The starting design was an 85-residue minibinder modelled against a site made largely of loops on transmembrane protein 222 from Archelosauria.

Target sequence: MKQFNGGGGGAGLEPERGRFPYCVVWTPIPVLTWLFPIIGHMGICTSAGVIRDFAGPYYVSEDNMAFGKPVKYWKLDPNKVYSSSPNAWDTAVHDASEEYKHRMHNLCCDNCHSHVALALNLMRYDNSSSWNMVKLCFFSLLYGKYVRRD

Starting binder sequence: GDEDEAKIAEARRYVEELRARFPWARFIFETDPIDDDDEIEPGALLFAFLPSGEILMVPMRLNSTKRPPAKVYVEALARHLARKQ

Modelled complex:
């Protein structure tokens, strides 16, 4: 594993260290993204930038995204979390991850998008409890930025 | 290399066991290399199509030491399918 230190450390992003604080991250799924380019694998990151992703049946990984490192990230605003608790973001990510450790992966209903959506719904991000795959795909398309190697 | 091909072959044997055990479901197994920065790893996707119309997807990294081996994922899927019998 290589660590890039020379210029990747802008405003809290350290892509070579796999650190994307307060981000939704995205990477292509082999075969599926080739056929349906909008559809990829998503994860959600803690305040420390640790990636959590629903990476298989009953398995939520930590800093080991199912299909490789993020290619795209959407930086969210922690001030849009609907709670005054200093750990509300991380609590929601944790609680969503614990729930998905009990789920089989299913294309229609319980997948990596619904895991991320549950986390955002639990924290009521941007005063919403109706996050879903469609909104995530739209917001990632609209606000996502591609990861640079430098 | 040879280790990657051995891991792919092992996973295919597990899938054949699933086909034999659950003939009421249809399984598609696809492999594709995953480019994870300076490493290329054998990745795979296992799809299970159930008579209900439900489609299960099981992603795998076949030669990673940091992830559960393919057997763990295949057995989790088998346990799930057994509950549906």
């Amino acid at each position: 594993m290589k660590q890039f230190n020379g210029g990747g450390g802008g405003a809290g992003l350290e892509p070579e260290r796999g650190r994307f604080p307060y981000c939704v991250v995205w990477t292509p799924i082999p075969v599926l993204t080739w056929l349906f380019p909008i559809i990829g694998h998503m994860g959600i990151c803690t305040s420390a930038g640790v990636i959590r992703d629903f990476a298989g049946p009953y398995y939520v990984s930590e800093d080991n995204m199912a299909f490789g490192k993020p290619v795209k990230y959407w930086k969210l605003d922690p001030n849009k979390v609907y709670s005054s608790s200093p750990n509300a973001w991380d609590t929601a990510v944790h609680d969503a991850s614990e729930e998905y450790k009990h789920r089989m992966h299913n294309l229609c209903c319980d997948n990596c998008h619904s895991h991320v959506a549950l986390a955002l719904n639990l924290m009521r991000y941007d005063n919403s409890s109706s996050w879903n795959m469609v909104k995530l795909c739209f917001f990632s398309l609209l606000y996502g930025k591609y990861v640079r190697r430098d | 290399g040879d280790e990657d091909e051995a891991k792919i072959a092992e996973a295919r044997r597990y899938v054949e066991e699933l086909r034999a055990r659950f003939p009421w479901a249809r399984f598609i197994f696809e492999t594709d290399p995953i480019d994870d920065d300076d490493e290329i790893e054998p990745g795979a996707l296992l799809f299970a199509f159930l008579p209900s119309g439900e489609i299960l997807m099981v992603p795998m990294r076949l030669n990673s030491t940091k992830r559960p081996p393919a057997k763990v994922y295949v057995e989790a899927l088998a346990r799930h399918l057994a509950r549906k019998q």

The binder's third strand ran through the centre of the interface, where Ile55 and Met57 paired backbone to backbone with target Leu107 and His105. Its first two strands covered target Pro30, Leu32 and Phe67, and its second helix lay against target Gly56 to Tyr59 and Met104. Nothing was measured in the laboratory; every structure and outcome was a computational prediction. Each round made one change to the parent, the best design so far.

## Round 1: Leu56 to Arg

Binder Leu56, in the third strand, rested against target Met104 and Asn106. Its change to Arg was flagged for a predicted loss of affinity. The variant could not be placed reliably, but a charge probably suited the methionine's nonpolar surface poorly.

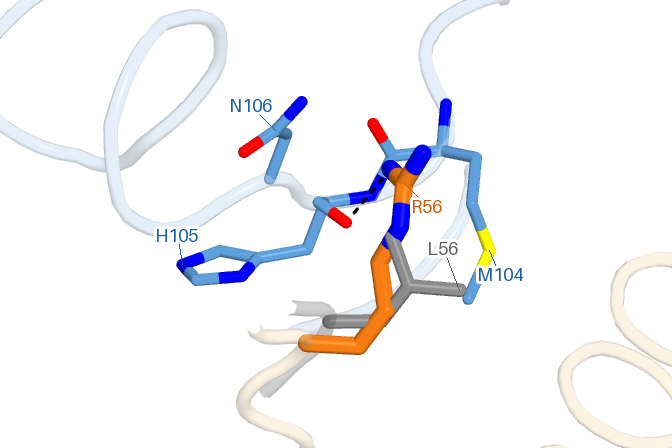
Leu56 to Arg near target Met104, His105 and Asn106, with the old side chain gray, the new one orange and target residues blue. In every panel, a dashed line is a polar contact in that particular model; the discussion ignores those that don't recur across predictions.

## Round 2: His80 to Met

Binder His80 met target Met104 from the second helix. Applied to the parent, Met was predicted to disfavor binding strongly. No dependable pose emerged, so a need for the ring's shape or polarity remained an inference.

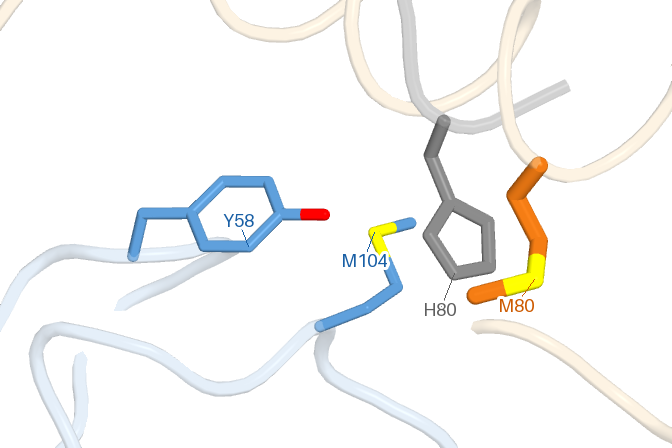
His80 to Met near target Tyr58 and Met104.

## Round 3: Arg61 to Leu

Binder Arg61, in the third strand, hydrogen-bonded to the backbone of target Met65 and Ala66. Predicted binding after the change to Leu was worse than the parent's. The pose was uncertain, but leucine's side chain cannot donate such bonds, a likely cause.

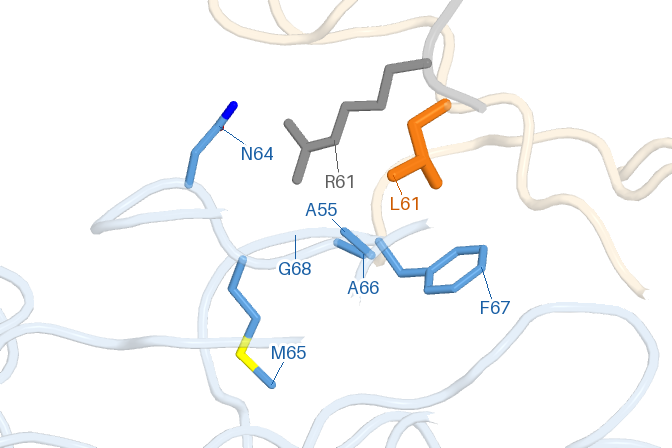
Arg61 to Leu near target Ala55 and Asn64 to Gly68.

## Round 4: His80 to Leu

Binder His80, against target Met104, was next changed to Leu. Benchmarked against the parent, this variant ranked far lower for predicted binding. It too lacked a trustworthy pose, and the two replacements suggested that hydrophobicity could not substitute for histidine's polar ring.

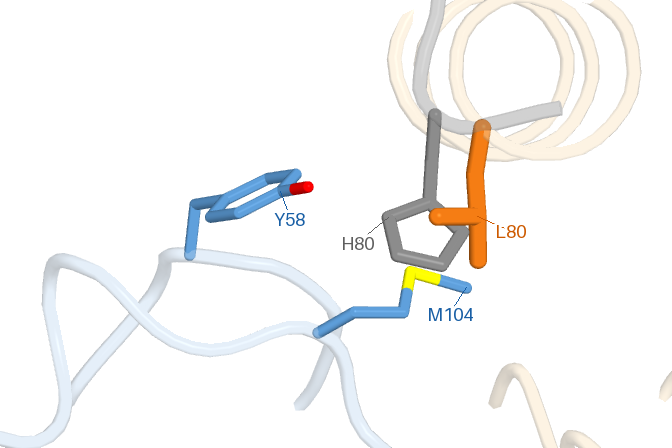
His80 to Leu near target Tyr58 and Met104.

## Round 5: Asp38 to Ser

Binder Asp38 lay in a loop without lasting target contact. The prediction was that Ser weakened binding. The variant's placement was unresolved, and the contacts offered no explanation.

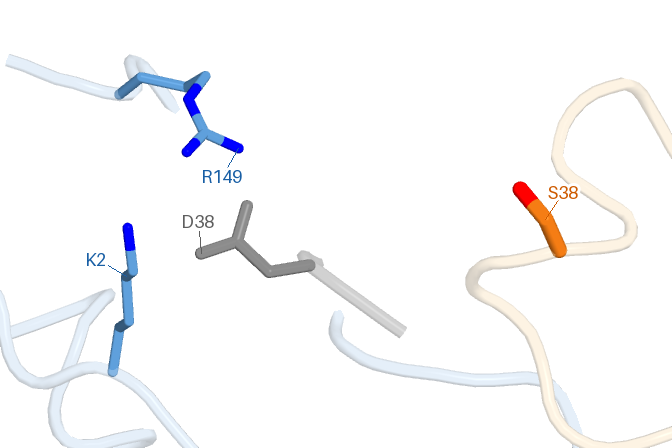
Asp38 to Ser, overlaid on the parent's pose, with target Lys2 and Arg149.

## Round 6: Arg67 to Leu

From a loop, binder Arg67 hydrogen-bonded to the backbone of target Asn64 and leaned on that residue and Ala66. Leu drew a flag for a predicted drop in affinity. No reliable pose was obtained; a branched aliphatic group may have forfeited the bond without compensating contact.

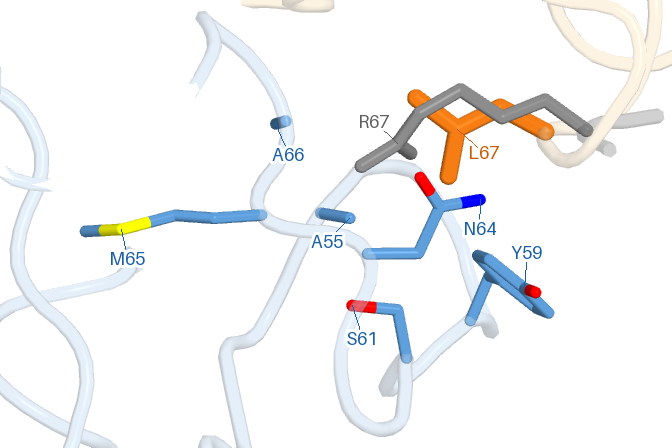
Arg67 to Leu near target Tyr59, Asn64 and Ala66.

## Round 7: Ile34 to Val

Binder Ile34, in the first strand, touched target Phe67. Introduced into the parent, Val was computed to be neutral for binding and was not kept. It still reached the ring, suggesting that the extra carbon was dispensable. Target Lys69 exchanged a hydrogen bond with binder Asp36 for a salt bridge with binder Asp38.

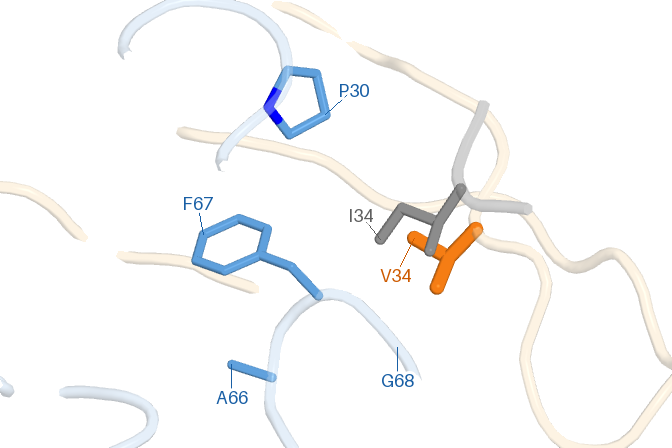
Ile34 to Val near target Pro30 and Phe67.

## Round 8: Arg67 to Phe

Binder Arg67, in contact with target Asn64 and Ala66, was changed to Phe. Modelled binding was on par with that of the parent, which was retained. The ring spread over target Tyr59, Asn64, Met65 and Ala66, and this wider contact may have offset the lost hydrogen bond.

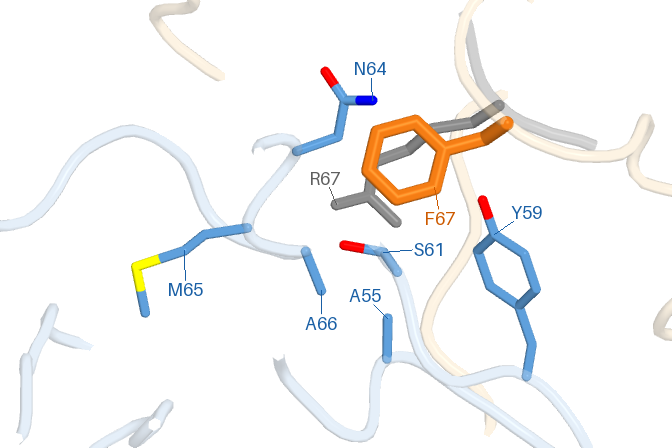
Arg67 to Phe near target Tyr59 and Asn64 to Ala66.

## Round 9: Arg67 to His

Binder Arg67, with its bond to the target's Asn64 backbone, was then changed to His. Compared with the parent, the variant ranked higher for predicted binding and became the new parent. His67 both touched and hydrogen-bonded to target Asn64. Histidine may have combined a flat ring with hydrogen bonding, whereas Phe offered only the ring and Leu neither.

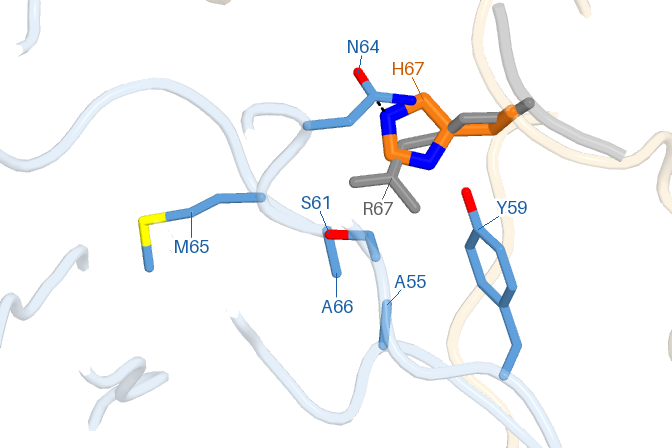
Arg67 to His near target Tyr59, Asn64 and Ala66.

## Round 10: Leu45 to Trp

Binder Leu45, in the second strand, sat against target Phe67. Trp was expected to weaken binding. It kept that contact, but binder Arg61 lost its bond to target Ala66, perhaps because the bulky indole displaced the target loop.

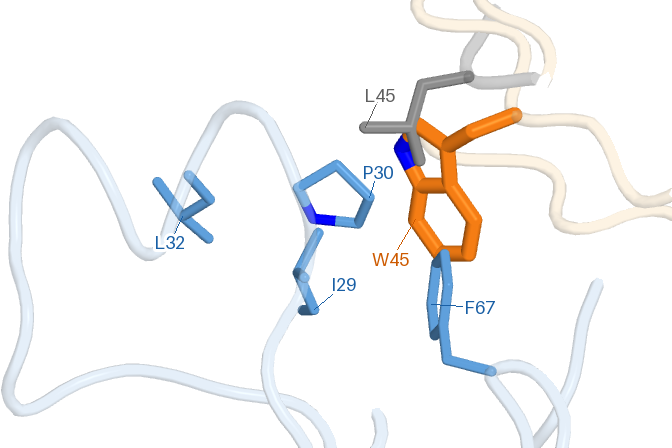
Leu45 to Trp near target Ile29, Pro30, Leu32 and Phe67.

## Round 11: Tyr73 to Arg

Binder Tyr73, in the second helix, covered target Gly56, Pro57 and Tyr59. Arg was flagged for a predicted affinity gain and carried forward. It preserved those contacts and hydrogen-bonded to the backbone of target Ala55. Elsewhere, binder Asp38 formed a salt bridge with target Lys69, and binder Glu54 bonded to target Asn106. A flexible polar chain may have suited this stretch of backbone better than a rigid ring.

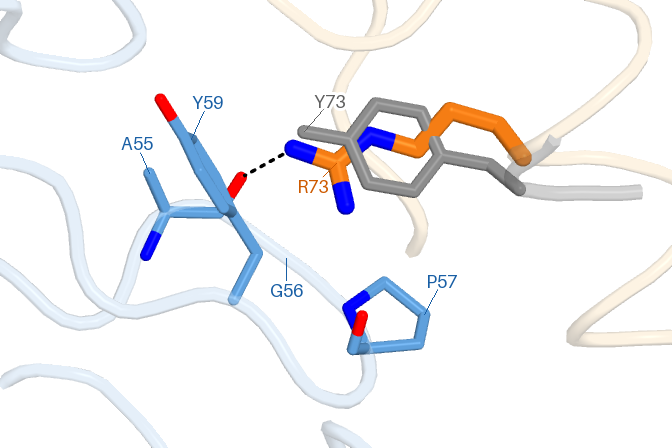
Tyr73 to Arg near target Ala55, Gly56, Pro57 and Tyr59.

## Round 12: Arg73 to Gln

The binder's new Arg73, bonded to target Ala55, was changed to Gln. In the parent, this was predicted to be binding-neutral, and Arg stayed. Gln only grazed target Gly56 and Pro57, while binder Arg61 and Asp37 found new partners in target Asn64 and Lys69. Either such shifts compensated, or the preceding gain owed more to removing tyrosine than to arginine's bond.

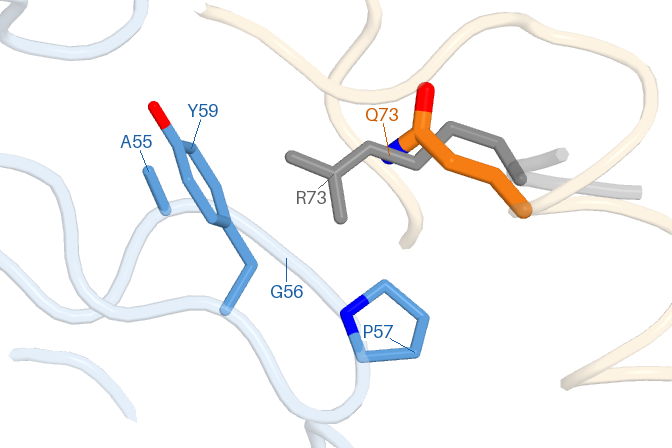
Arg73 to Gln near target Ala55, Gly56, Pro57 and Tyr59.

## Round 13: Met57 to Ser

Binder Met57, in the third strand, bonded through its backbone to target His105 and lay against that residue and Leu107. With Ser, computed binding was worse than the parent's. Serine added a hydrogen bond to target His105 and still touched Leu107, but binder Glu54 and Leu56 lost contact with target Asn106. The added bond apparently could not replace methionine's nonpolar bulk.

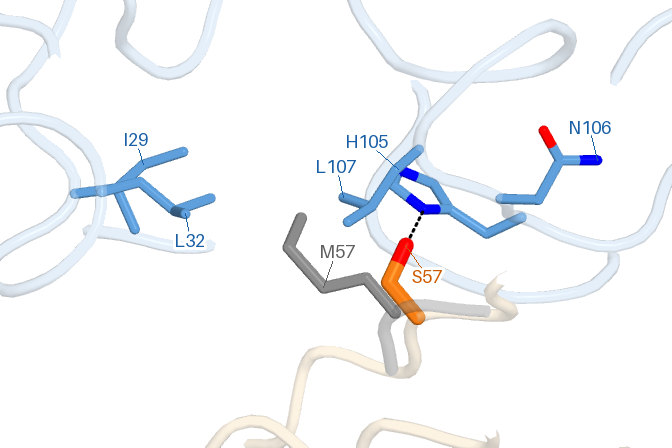
Met57 to Ser near target Leu32, His105, Asn106 and Leu107.

## Round 14: Asp32 to Phe

Binder Asp32, in the first strand, abutted target Pro30. Set against the parent, the Phe variant ranked higher for predicted binding and replaced it. The ring contacted both target Pro30 and Phe67, and probably matched this nonpolar patch better than a carboxylate. Binder Lys66 gained a backbone bond to target Asn64, while the contacts that binder Asp38 and Glu54 had acquired in round 11 disappeared.

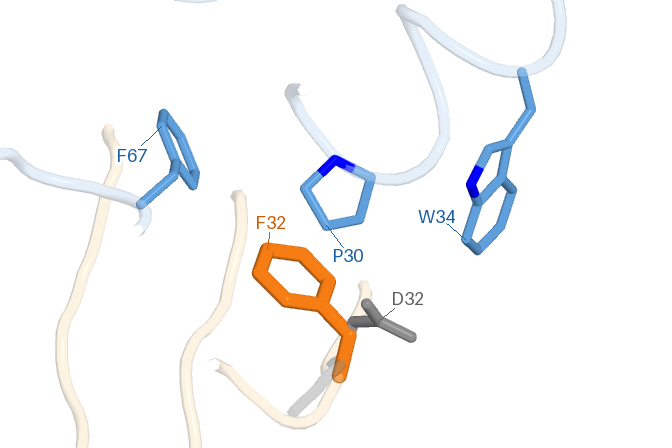
Asp32 to Phe near target Pro30, Trp34 and Phe67.

## Round 15: Ala76 to Ser

Binder Ala76, in the second helix, touched target Tyr58. Ser was expected to leave binding unchanged and was not adopted. The contact persisted, suggesting that either small side chain fitted.

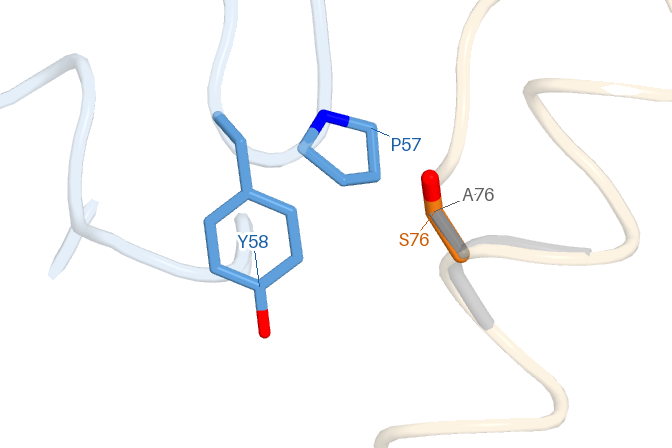
Ala76 to Ser near target Pro57 and Tyr58.

## Round 16: Asp36 to Met

Binder Asp36, in the first strand, rested on target Gly68. Met was flagged as making little difference to predicted affinity, so Asp remained. Methionine merely brushed target Asn64 and Gly68, and contacts gained and lost elsewhere may have balanced.

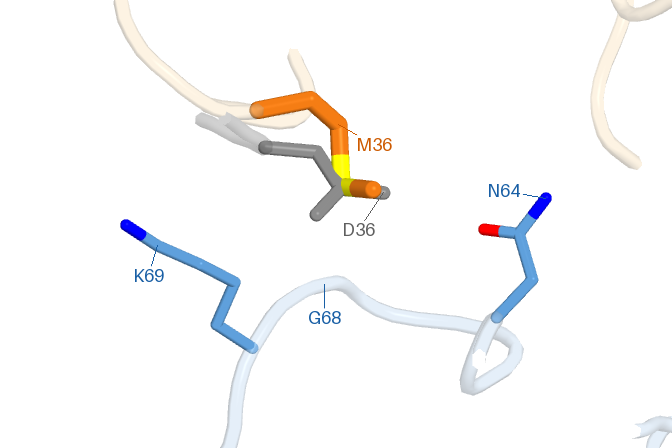
Asp36 to Met near target Asn64, Gly68 and Lys69.

## Round 17: Asp35 to Glu

Binder Asp35, also in the first strand, scarcely reached target Gly68. Applied to the parent, Glu was modelled as neutral for binding and was not kept. It remained equally peripheral and carried the same charge, which probably explained the result, although binder Glu54 regained its bond to target Asn106.

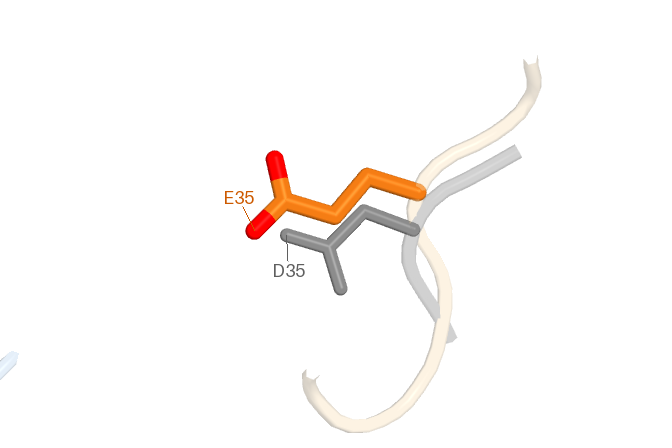
Asp35 to Glu, with no target residue near enough to be drawn.

## Round 18: Val58 to Phe

Binder Val58, in the third strand, contacted target Pro57. Predicted binding after the change to Phe was far worse than the parent's. The ring additionally reached target Met104, but binder Met57 lost its backbone pairing with target His105. The extra bulk probably prised the two backbones apart.

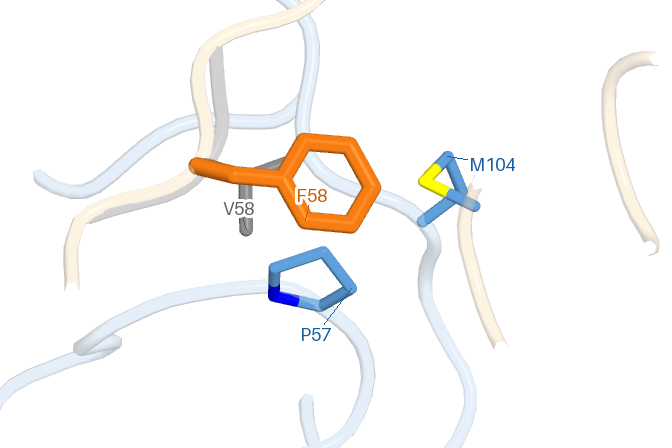
Val58 to Phe near target Pro57 and Met104.

## The resulting design and the target's preferences

The best design was that of round 14, which carried Asp32 to Phe, Arg67 to His and Tyr73 to Arg. It ranked far above the start for predicted binding, and its interface was modelled with confidence.

Final binder sequence: GDEDEAKIAEARRYVEELRARFPWARFIFETFPIDDDDEIEPGALLFAFLPSGEILMVPMRLNSTKHPPAKVRVEALARHLARKQ

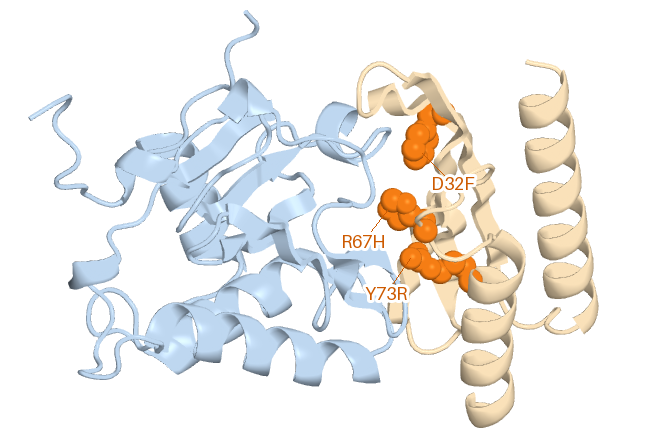
The final complex, with the target pale blue, the binder pale orange and side chains that differ from the start as orange spheres.

The predictions favored a binder whose third strand paired with the backbone of target His105 and Leu107, with nonpolar Leu56 and Met57 and a compact Val58. Around this strand they favored Phe32 over target Pro30 and Phe67, His80 against target Met104, and hydrogen bonding from Arg61 and His67 to the target's Asn64 to Ala66 loop. At binder position 73, flexible polar Arg or Gln was preferred to Tyr, while positions 34, 35, 36 and 76 tolerated the replacements tried.

The predictions most strongly disfavored Met or Leu at binder position 80 and a large ring at 58. They also argued against Trp at 45, Arg at 56, Ser at 57, Leu at 61 or 67 and, for no evident reason, Ser at 38. Added bulk appeared useful where it covered a nonpolar patch, and costly where it disturbed hydrogen bonds to the target's backbone.